# Designing a minibinder against a Solanum Bet v I/major latex protein

The target is a Bet v I/major latex protein domain-containing protein from Solanum, and the binder is a 78-residue miniprotein.

Target sequence: MSLEGKLVSEINIKCDGDVFHEIFRHRPHHISTMSNDKVQNVDIHEGEWGTVGSVIFWNFTHDGKEKVAKEIIEEIDEEKKLVKFKVIGGDILDYYKSFYLTVHVETKGEDNLVTWILEYEKLNEDIEDPHTLMKFCLDVTKDIETHHLTGKLVSEINIKSDGDVFHEIFRYRPHHISSMSPSYIQNVDIHEGEWGTVGSVIFWNFTHDS

Starting binder: MVELEFDLDDDDYDITPIRDENDRRFAWVDVDDEDFSVSILLDLDKNTAEVYQLSNADVEVAAKFVDGKLILYVKKKD

Modelled complex:
Amino acid sequence: MSLEGKLVSEINIKCDGDVFHEIFRHRPHHISTMSNDKVQNVDIHEGEWGTVGSVIFWNFTHDGKEKVAKEIIEEIDEEKKLVKFKVIGGDILDYYKSFYLTVHVETKGEDNLVTWILEYEKLNEDIEDPHTLMKFCLDVTKDIETHHLTGKLVSEINIKSDGDVFHEIFRYRPHHISSMSPSYIQNVDIHEGEWGTVGSVIFWNFTHDS
Amino acid sequence: MVELEFDLDDDDYDITPIRDENDRRFAWVDVDDEDFSVSILLDLDKNTAEVYQLSNADVEVAAKFVDGKLILYVKKKD
């Protein structure tokens, strides 16, 4: 009888892999600002941030319900940009006798491949594989990427100059423009462009074929 | 009732594959339609689809995965 299981998923992100790893190793308490609808709070209960053996407490929402998890950092590998967490308390253990989460990221050129690994033992045969917890991990990863892409998107918009690119971007990504930080935009120098509020920097025309 | 048919490529959805310890194949499909958002778990070996995280309580969504295609059946509740 095998109550033990494992899920593996990989997702490419367009944000810096070292930044992504740094968040999970040293600054997981910042995740609640990047993915607040999923992670409401992260506190350190024992030890220090970014150390093996530290105990981290999470307040999160999963399946529409507020939940808690207490995790110990079991492994850190800086060459693989890897952090492994062992669940030692909270709602996950209502269904699993043991539960481990490993996240690591590999940089391949401009792409960063994030891998999530869930390893677990079910309390009984009726417990489902944790696909919804994997979905949670993937969604938090996308929120972290989106938080950092907002800064990159502003830079790319300011460089392009012809046609209806503003119309296309606004139609598909209007929420990105409204969440842009004024301080980040100040780091972009456009001598040939128009200076102003975040929205005014984005206006230009393109010829498009549709 | 509106029937939607998707091929597993294009800009209107994202696909994130999952593998288990026996190399069984799963995928999460995130669909972002104008009227609703939904996440669908596919079992790529058994050809099944299960609906999750439907964003609109006034809509029913059923999903079928047949011949490499995800088909959504969307109906507004009366």
């Amino acid at each position: 009888m095998s109550l033990e299981g494992k899920l593996v998923s990989e997702i490419n992100i367009k944000c810096d892999g070292d930044v992504f790893h740094e968040i999970f190793r040293h600054r997981p308490h910042h995740i609640s600002t990047m993915s607040n609808d999923k992670v409401q709070n992260v506190d350190i209960h024992e030890g220090e941030w970014g150390t093996v053996g530290s105990v981290i407490f999470w307040n999160f929402t999963h399946d529409g319900k507020e939940k808690v998890a207490k995790e110990i950092i079991e492994e850190i590998d800086e060459e693989k940009k890897l952090v492994k967490f062992k669940v030692i308390g909270g709602d996950i253990l209502d269904y699993y006798k043991s539960f481990y989460l490993t996240v690591h990221v590999e940089t391949k050129g401009e792409d960063n491949l994030v891998t999530w690994i869930l390893e677990y033992e079910k309390l009984n045969e009726d417990i489902e594989d944790p696909h919804t917890l994997m979905k949670f991990c993937l969604d938090v990863t996308k929120d972290i990427e989106t938080h950092h892409l907002t800064g990159k998107l502003v830079s790319e918009i300011n460089i392009k100059s012809d046609g209806d690119v503003f119309h296309e971007i606004f139609r598909y990504r209007p929420h990105h423009i409204s969440s842009m930080s004024p301080s980040y935009i100040q780091n972009v120098d456009i001598h040939e462009g128009e200076w102003g509020t975040v929205g005014s920097v984005i206006f230009w025309n393109f010829t498009h074929d549709s | 009732m509106v029937e939607l048919e998707f091929d597993l490529d294009d800009d209107d959805y994202d696909i994130t594959p999952i593998r288990d310890e026996n190399d069984r194949r799963f995928a999460w499909v995130d669909v972002d339609d104008e009227d609703f958002s939904v996440s669908i778990l596919l079992d790529l070996d058994k050809n099944t689809a299960e609906v999750y995280q439907l964003s609109n309580a006034d809509v029913e969504v059923a999903a079928k995965f047949v011949d490499g295609k995800l088909i959504l059946y969307v109906k507004k509740k009366d």

Every structure and every effect on binding here comes from a prediction model, and none has been measured.

The site has two parts: a target strand running from Glu4 to Ile11, and a helical surface carrying His131, Thr132, Met134, Lys135, Leu138, Asp139 and Lys142. The binder's second strand lies alongside the target strand, with binder Pro17, Arg19 and Glu21 hydrogen bonding to target Ser9, Val8 and Lys6, respectively.

Binder Thr16 rests against target Leu138, and Ile18 against target Leu7 and Met134. Binder Phe26, Trp28 and Leu41 gather around target His131, while Tyr52 meets target Thr132. Binder Asp30 forms salt bridges with target Lys135 and Lys142.

Each design adds substitutions to the best design so far, which at first is the starting binder.

## Design 1: Leu41Ser

Leu41, on the binder's fourth strand, lies against target His131. The predicted verdict on Leu41Ser is a large setback.

The model cannot place this variant on the target with confidence. Serine is small and polar, so it probably fails to supply the greasy surface that leucine offers the histidine ring. Leucine stays.

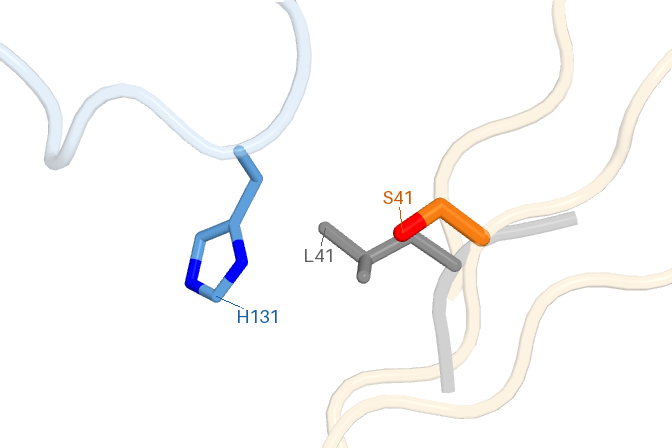
Leu41Ser near target His131, with the old side chain in gray, the new one in orange and target residues in blue. Throughout, dashed lines are the polar contacts of just the one model drawn; the discussion ignores those that don't recur across predictions.

## Design 2: Leu41Asn

The same leucine beside target His131 now becomes asparagine. Relative to the best design so far, Leu41Asn is predicted to make a much poorer binder.

Again, no reliable binding arrangement emerges. Asparagine is closer to leucine in size, but polar like serine. Together, the two results suggest that this position needs nonpolar character, whether for the contact or for the binder's own fold.

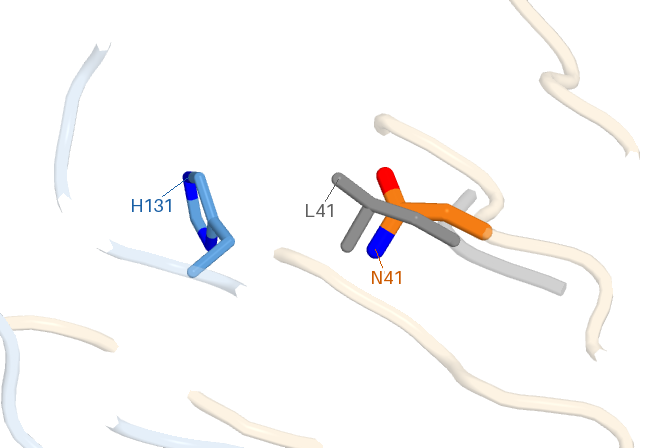
Leu41Asn beside target His131.

## Design 3: Phe26Tyr

Phe26, on the binder's third strand, also touches target His131. The predicted effect of Phe26Tyr is to improve binding.

Tyrosine keeps that contact, and the binder shifts on the target. The ring is preserved, and the added hydroxyl may suit a partly polar neighborhood. No new hydrogen bond appears, however, so the contacts leave the gain unexplained. This becomes the best design so far, and Tyr26 is carried forward.

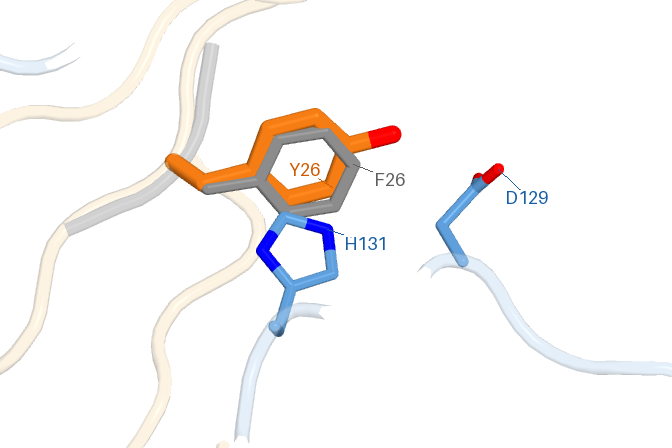
Phe26Tyr with target Asp129 and His131.

## Design 4: Asp9Trp/Ile15Ser

Asp9 is in a binder loop and Ile15 is on the second strand, and neither touches the target consistently. Carrying Asp9Trp/Ile15Ser, the modelled complex appears far less stable than the best design so far.

Its geometry is now uncertain, and no lost contact accounts for that. Serine could weaken the strand that meets the target, or a bulky tryptophan could disturb the loop. Their effects cannot be separated, and both are dropped.

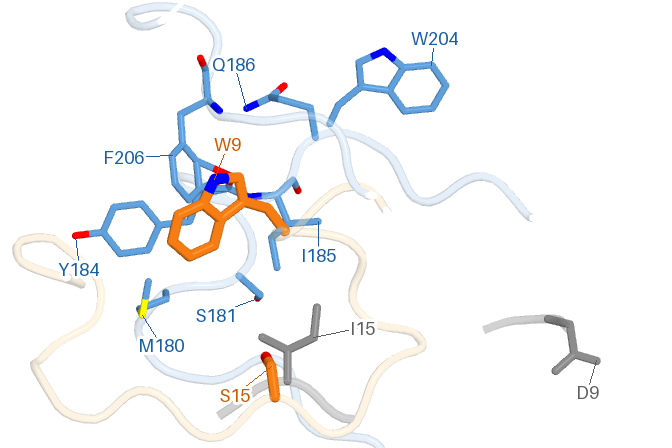
Asp9Trp/Ile15Ser, with target residues including Tyr184, Trp204 and Phe206.

## Design 5: Glu5His

Glu5 sits on the binder's first strand, with no lasting contact to the target. In the prediction, Glu5His amounts to a major setback.

The model finds no convincing way to dock the variant. Histidine removes a negative charge and adds a ring, but the contacts do not reveal why either would matter here. Glu5 is retained.

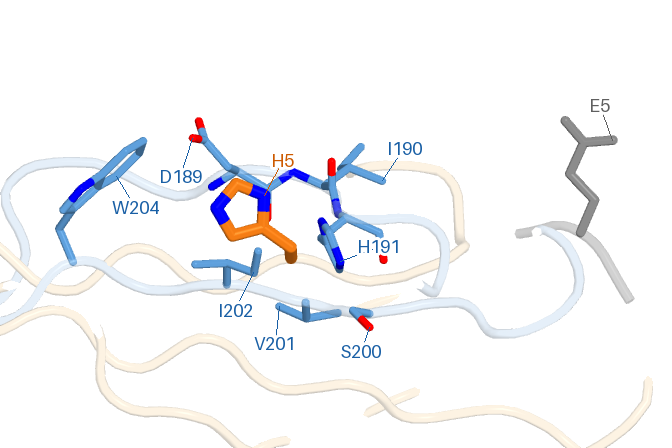
Glu5His, with target residues including Asp189, His191 and Trp204.

## Design 6: Asp12Ser

Asp12 lies in the loop before the binder's second strand and has no regular partner on the target. Compared with the best design so far, Asp12Ser is expected to make a far weaker binder.

The binder's placement again becomes unreliable. Aspartate often helps shape turns, so the effect might run through the loop, though that is only a guess. The substitution is discarded.

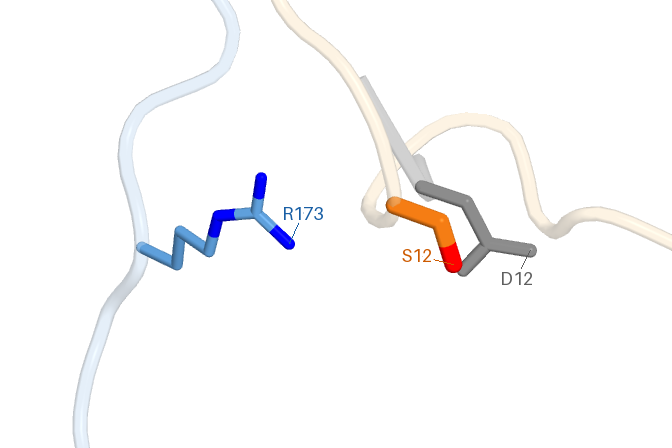
Asp12Ser with target Arg173.

## Design 7: Tyr13His/Trp28Asn

The binder's loop residue Tyr13 makes no persistent target contact. Trp28, on the third strand, presses against target His131, Thr132 and Lys135 and hydrogen bonds to the His131 backbone. Tyr13His/Trp28Asn sharply reduces predicted binding.

No trustworthy complex comes out. Asparagine can donate a hydrogen bond, but it lacks tryptophan's reach and broad, flat surface. That loss is a plausible cause, although Tyr13His may contribute. Neither is kept.

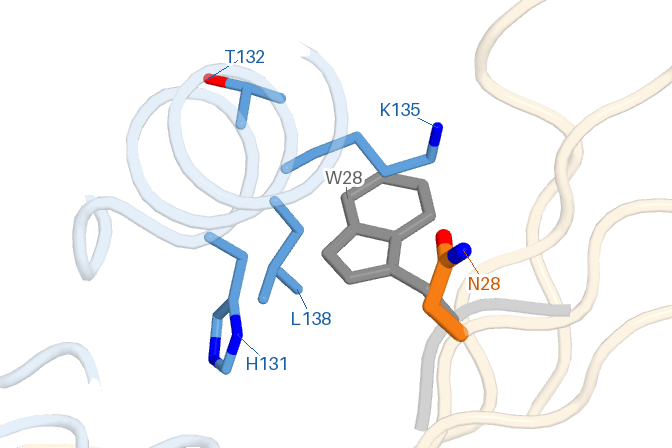
The Trp28Asn substitution with target His131, Thr132, Lys135 and Leu138.

## Design 8: Arg19Lys/Arg25Leu

Binder Arg19 pairs backbone to backbone with target Val8, while Arg25, on the third strand, stays largely clear of the target. With Arg19Lys/Arg25Leu, the computed complex looks much less stable than the best design so far.

The model is unsure where the binder sits. Lysine preserves both the charge and the backbone groups at position 19, so the contacts offer no simple explanation, and the charge lost at position 25 could matter too. Both arginines remain.

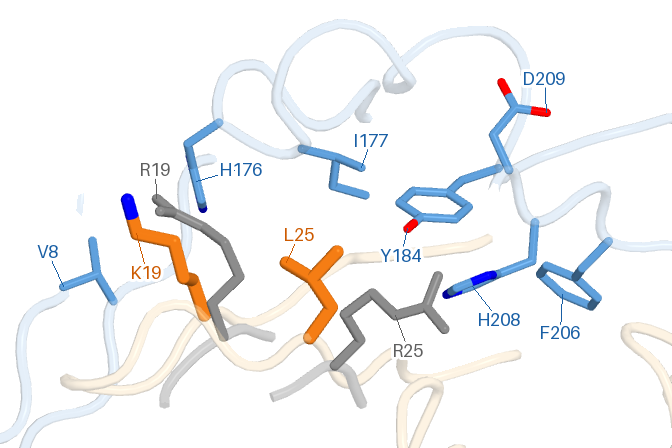
Arg19Lys/Arg25Leu, with target residues including Val8, Tyr184 and Phe206.

## Design 9: Arg19His/Lys69Arg

Arg19, the backbone partner of target Val8, changes along with Lys69, which sits on the binder's seventh strand without a stable target contact. The predicted result for Arg19His/Lys69Arg is a severe setback.

This variant also lacks a dependable position on the target. A second failure involving Arg19 raises suspicion about that residue, but each came with another substitution. This pair is dropped too.

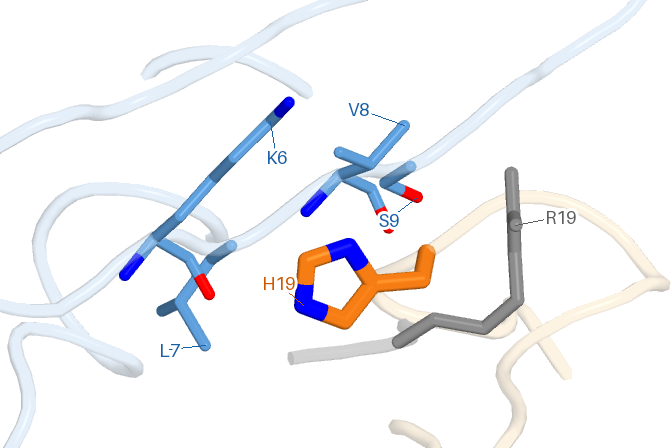
The Arg19His substitution beside target Lys6, Leu7, Val8 and Ser9.

## Design 10: Arg19Gly

Here Arg19 changes alone, removing the side chain from the residue that pairs with target Val8. Against the best design so far, Arg19Gly is predicted to give a much worse binder.

The model cannot settle on a complex, and this time position 19 is responsible. Glycine's flexibility may loosen the strand. Since the lysine and histidine variants also fare badly, arginine itself may provide something that the backbone contact does not show. Arg19 stays.

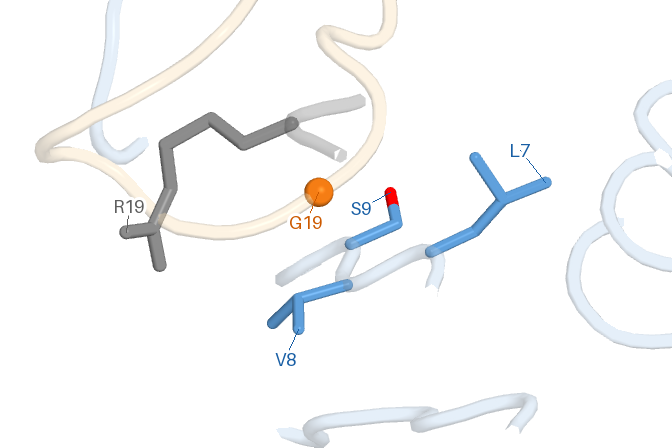
Arg19Gly beside target Leu7, Val8 and Ser9.

## Design 11: Thr16Ile/Ile18Val

Both residues are on the binder's second strand, where Thr16 touches target Leu138 and Ile18 touches target Leu7 and Met134. Thr16Ile/Ile18Val greatly improves predicted binding.

The binder shifts, and Ile16 now reaches target Ile11 as well as Leu138. Val18 keeps the contacts with Leu7 and Met134. Both new residues are beta-branched, a shape that favors strands. Isoleucine probably suits this oily patch better than polar threonine, while the smaller valine may let the strand settle. Neither is tested alone, so the credit belongs to the pair, which joins Tyr26 in the best design so far.

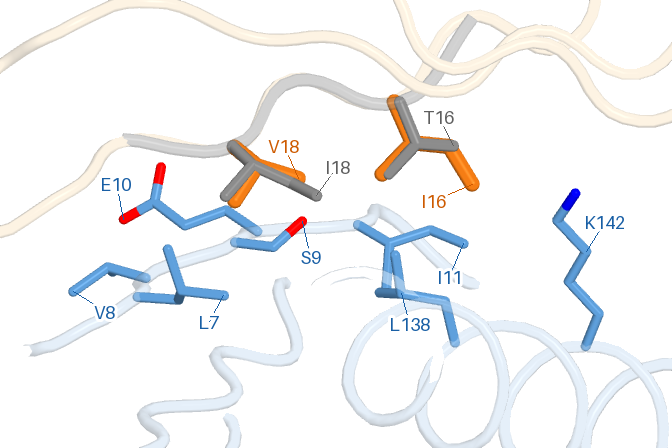
Thr16Ile/Ile18Val against the target strand from Leu7 to Ile11, with target Leu138 and Lys142.

## Design 12: Glu21Ile

Glu21, in the loop after the binder's second strand, touches target Gly5 and hydrogen bonds to the Lys6 backbone through both its backbone and its side chain. Carrying Glu21Ile, the modelled complex appears about as stable as the best design so far.

Isoleucine keeps the backbone pairing and leans on Gly5 and Lys6, but loses the side-chain hydrogen bond. Binder Asp20 also comes close to the similarly charged target Asp129. The gains and losses may cancel, or the backbone may simply matter most here. Glu21 is kept.

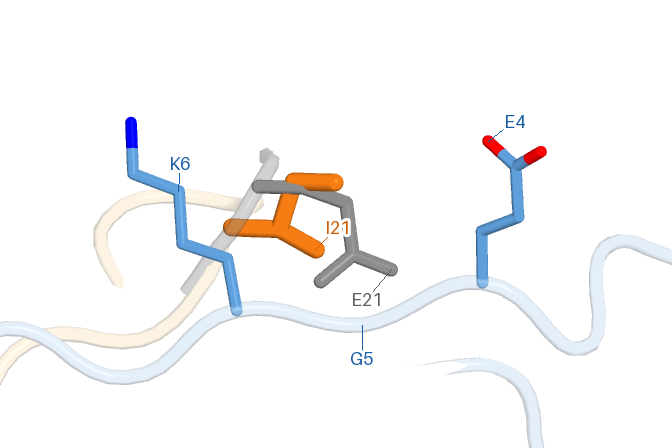
Glu21Ile with target Glu4, Gly5 and Lys6.

## Design 13: Tyr26Ser/Asp30Gln

On the binder's third strand, Tyr26 rests against target His131. Asp30 forms salt bridges with target Lys135 and Lys142, though it also sits near the negative Asp139. Tyr26Ser/Asp30Gln comes out as a large predicted setback.

The binder adopts a different orientation. Ser26 only grazes His131, and Gln30 offers a hydrogen bond to Lys135 in place of the salt bridges. Losing the ring, the charge or both probably outweighs any relief from repulsion by Asp139. Neither substitution is carried forward.

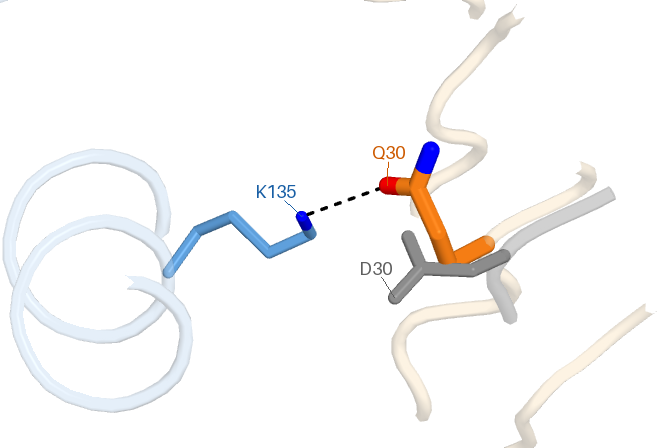
The Asp30Gln substitution with target Lys135.

## Design 14: Val2Ile/Lys77Ala

Val2 and Lys77 lie near opposite ends of the binder chain, and neither holds a contact with the target. Relative to the best design so far, Val2Ile/Lys77Ala yields a roughly equivalent binder in the prediction.

The new residues also stay off the interface, which likely explains the tolerance. Elsewhere, binder Ser39 gains a hydrogen bond to target Lys135 and Tyr52 leans on that lysine, without a clear computed benefit. The pair is not adopted.

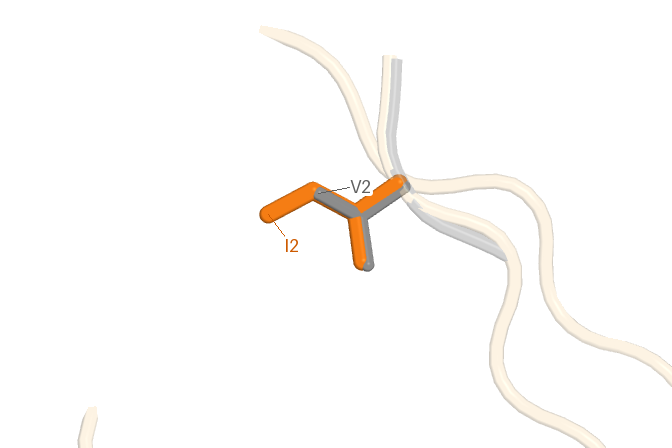
The Val2Ile substitution, with no target residue close enough to draw.

## Design 15: Gln53Glu/Val59Leu

Gln53, in a binder loop, just brushes target Lys135 and Asp139. Val59, on the sixth strand, has no consistent target contact. Gln53Glu/Val59Leu does essentially nothing to predicted binding.

Glu53 puts a negative charge near Asp139, and Leu59 remains away from the target. The repulsion may be mild at the rim of the interface, where water can screen it. The best design so far is unchanged.

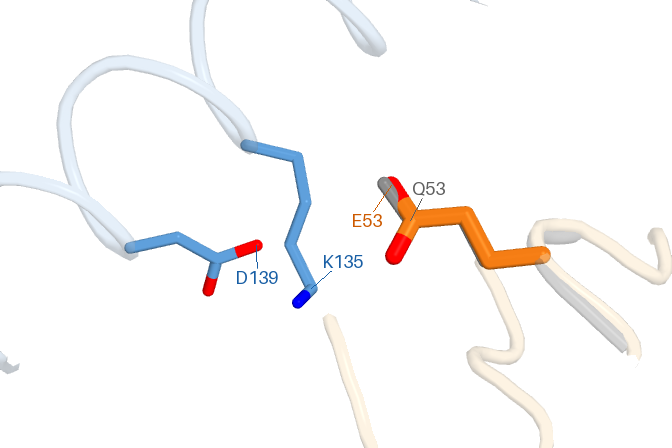
The Gln53Glu substitution near target Lys135 and Asp139.

## Design 16: Gln53Glu

Binder Gln53, with its glancing contacts to target Lys135 and Asp139, now changes alone. With Gln53Glu, the computed complex looks about as stable as the best design so far.

Glu53 again sits near Asp139, so Val59Leu was probably not masking a large penalty. Binder Ile16 also loses touch with target Ile11, a hint that this contact alone does not explain the gain in design 11. Gln53 stays.

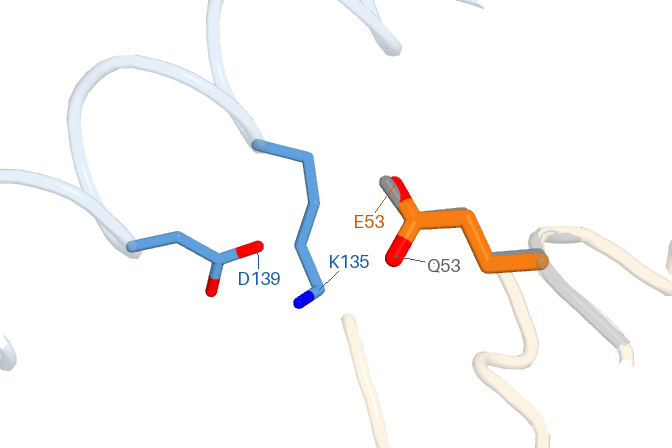
Gln53Glu alone, near target Lys135 and Asp139.

## The best design overall

Design 11 is the best overall, carrying Thr16Ile/Ile18Val/Phe26Tyr.

Final binder: MVELEFDLDDDDYDIIPVRDENDRRYAWVDVDDEDFSVSILLDLDKNTAEVYQLSNADVEVAAKFVDGKLILYVKKKD

It is predicted to bind far better than the starting binder, with a confidently modelled interface. That interface also includes a salt bridge from binder Asp14 to target Lys142.

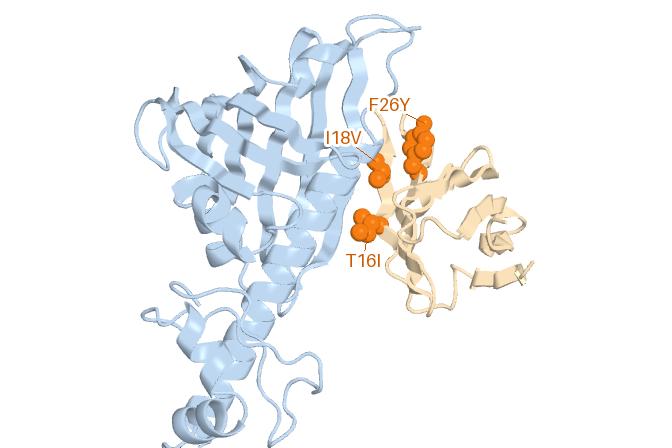
The final complex, with the target in pale blue, the binder in pale orange and the side chains that differ from the start as orange spheres.

## What this target wants from a binder

The predictions favor a binder strand that pairs with the target from Lys6 to Ser9. On that strand, nonpolar, beta-branched side chains at binder positions 16 and 18 suit the patch formed by target Leu7, Ile11, Met134 and Leu138, with isoleucine and valine the better combination tried. Position 19 does best as arginine, while position 21 accepts glutamate or isoleucine.

Around target His131, the predictions favor rings and nonpolar bulk: tyrosine at binder position 26, tryptophan at 28 and leucine at 41, with Tyr52 against neighboring target Thr132. Binder Asp14 and Asp30 complement the target's lysines. The support for Trp28 and Asp30 comes from their contacts and from paired substitutions, while Asp14 and Tyr52 are never varied.

The predictions argue against small or polar replacements in the cluster around His131, and against glycine at binder position 19. They also caution against treating residues outside the interface as free to change. Binder positions 2, 53, 59 and 77 tolerate the substitutions tried, but replacing Glu5 or Asp12 is predicted to be very costly, even though neither holds a contact with the target.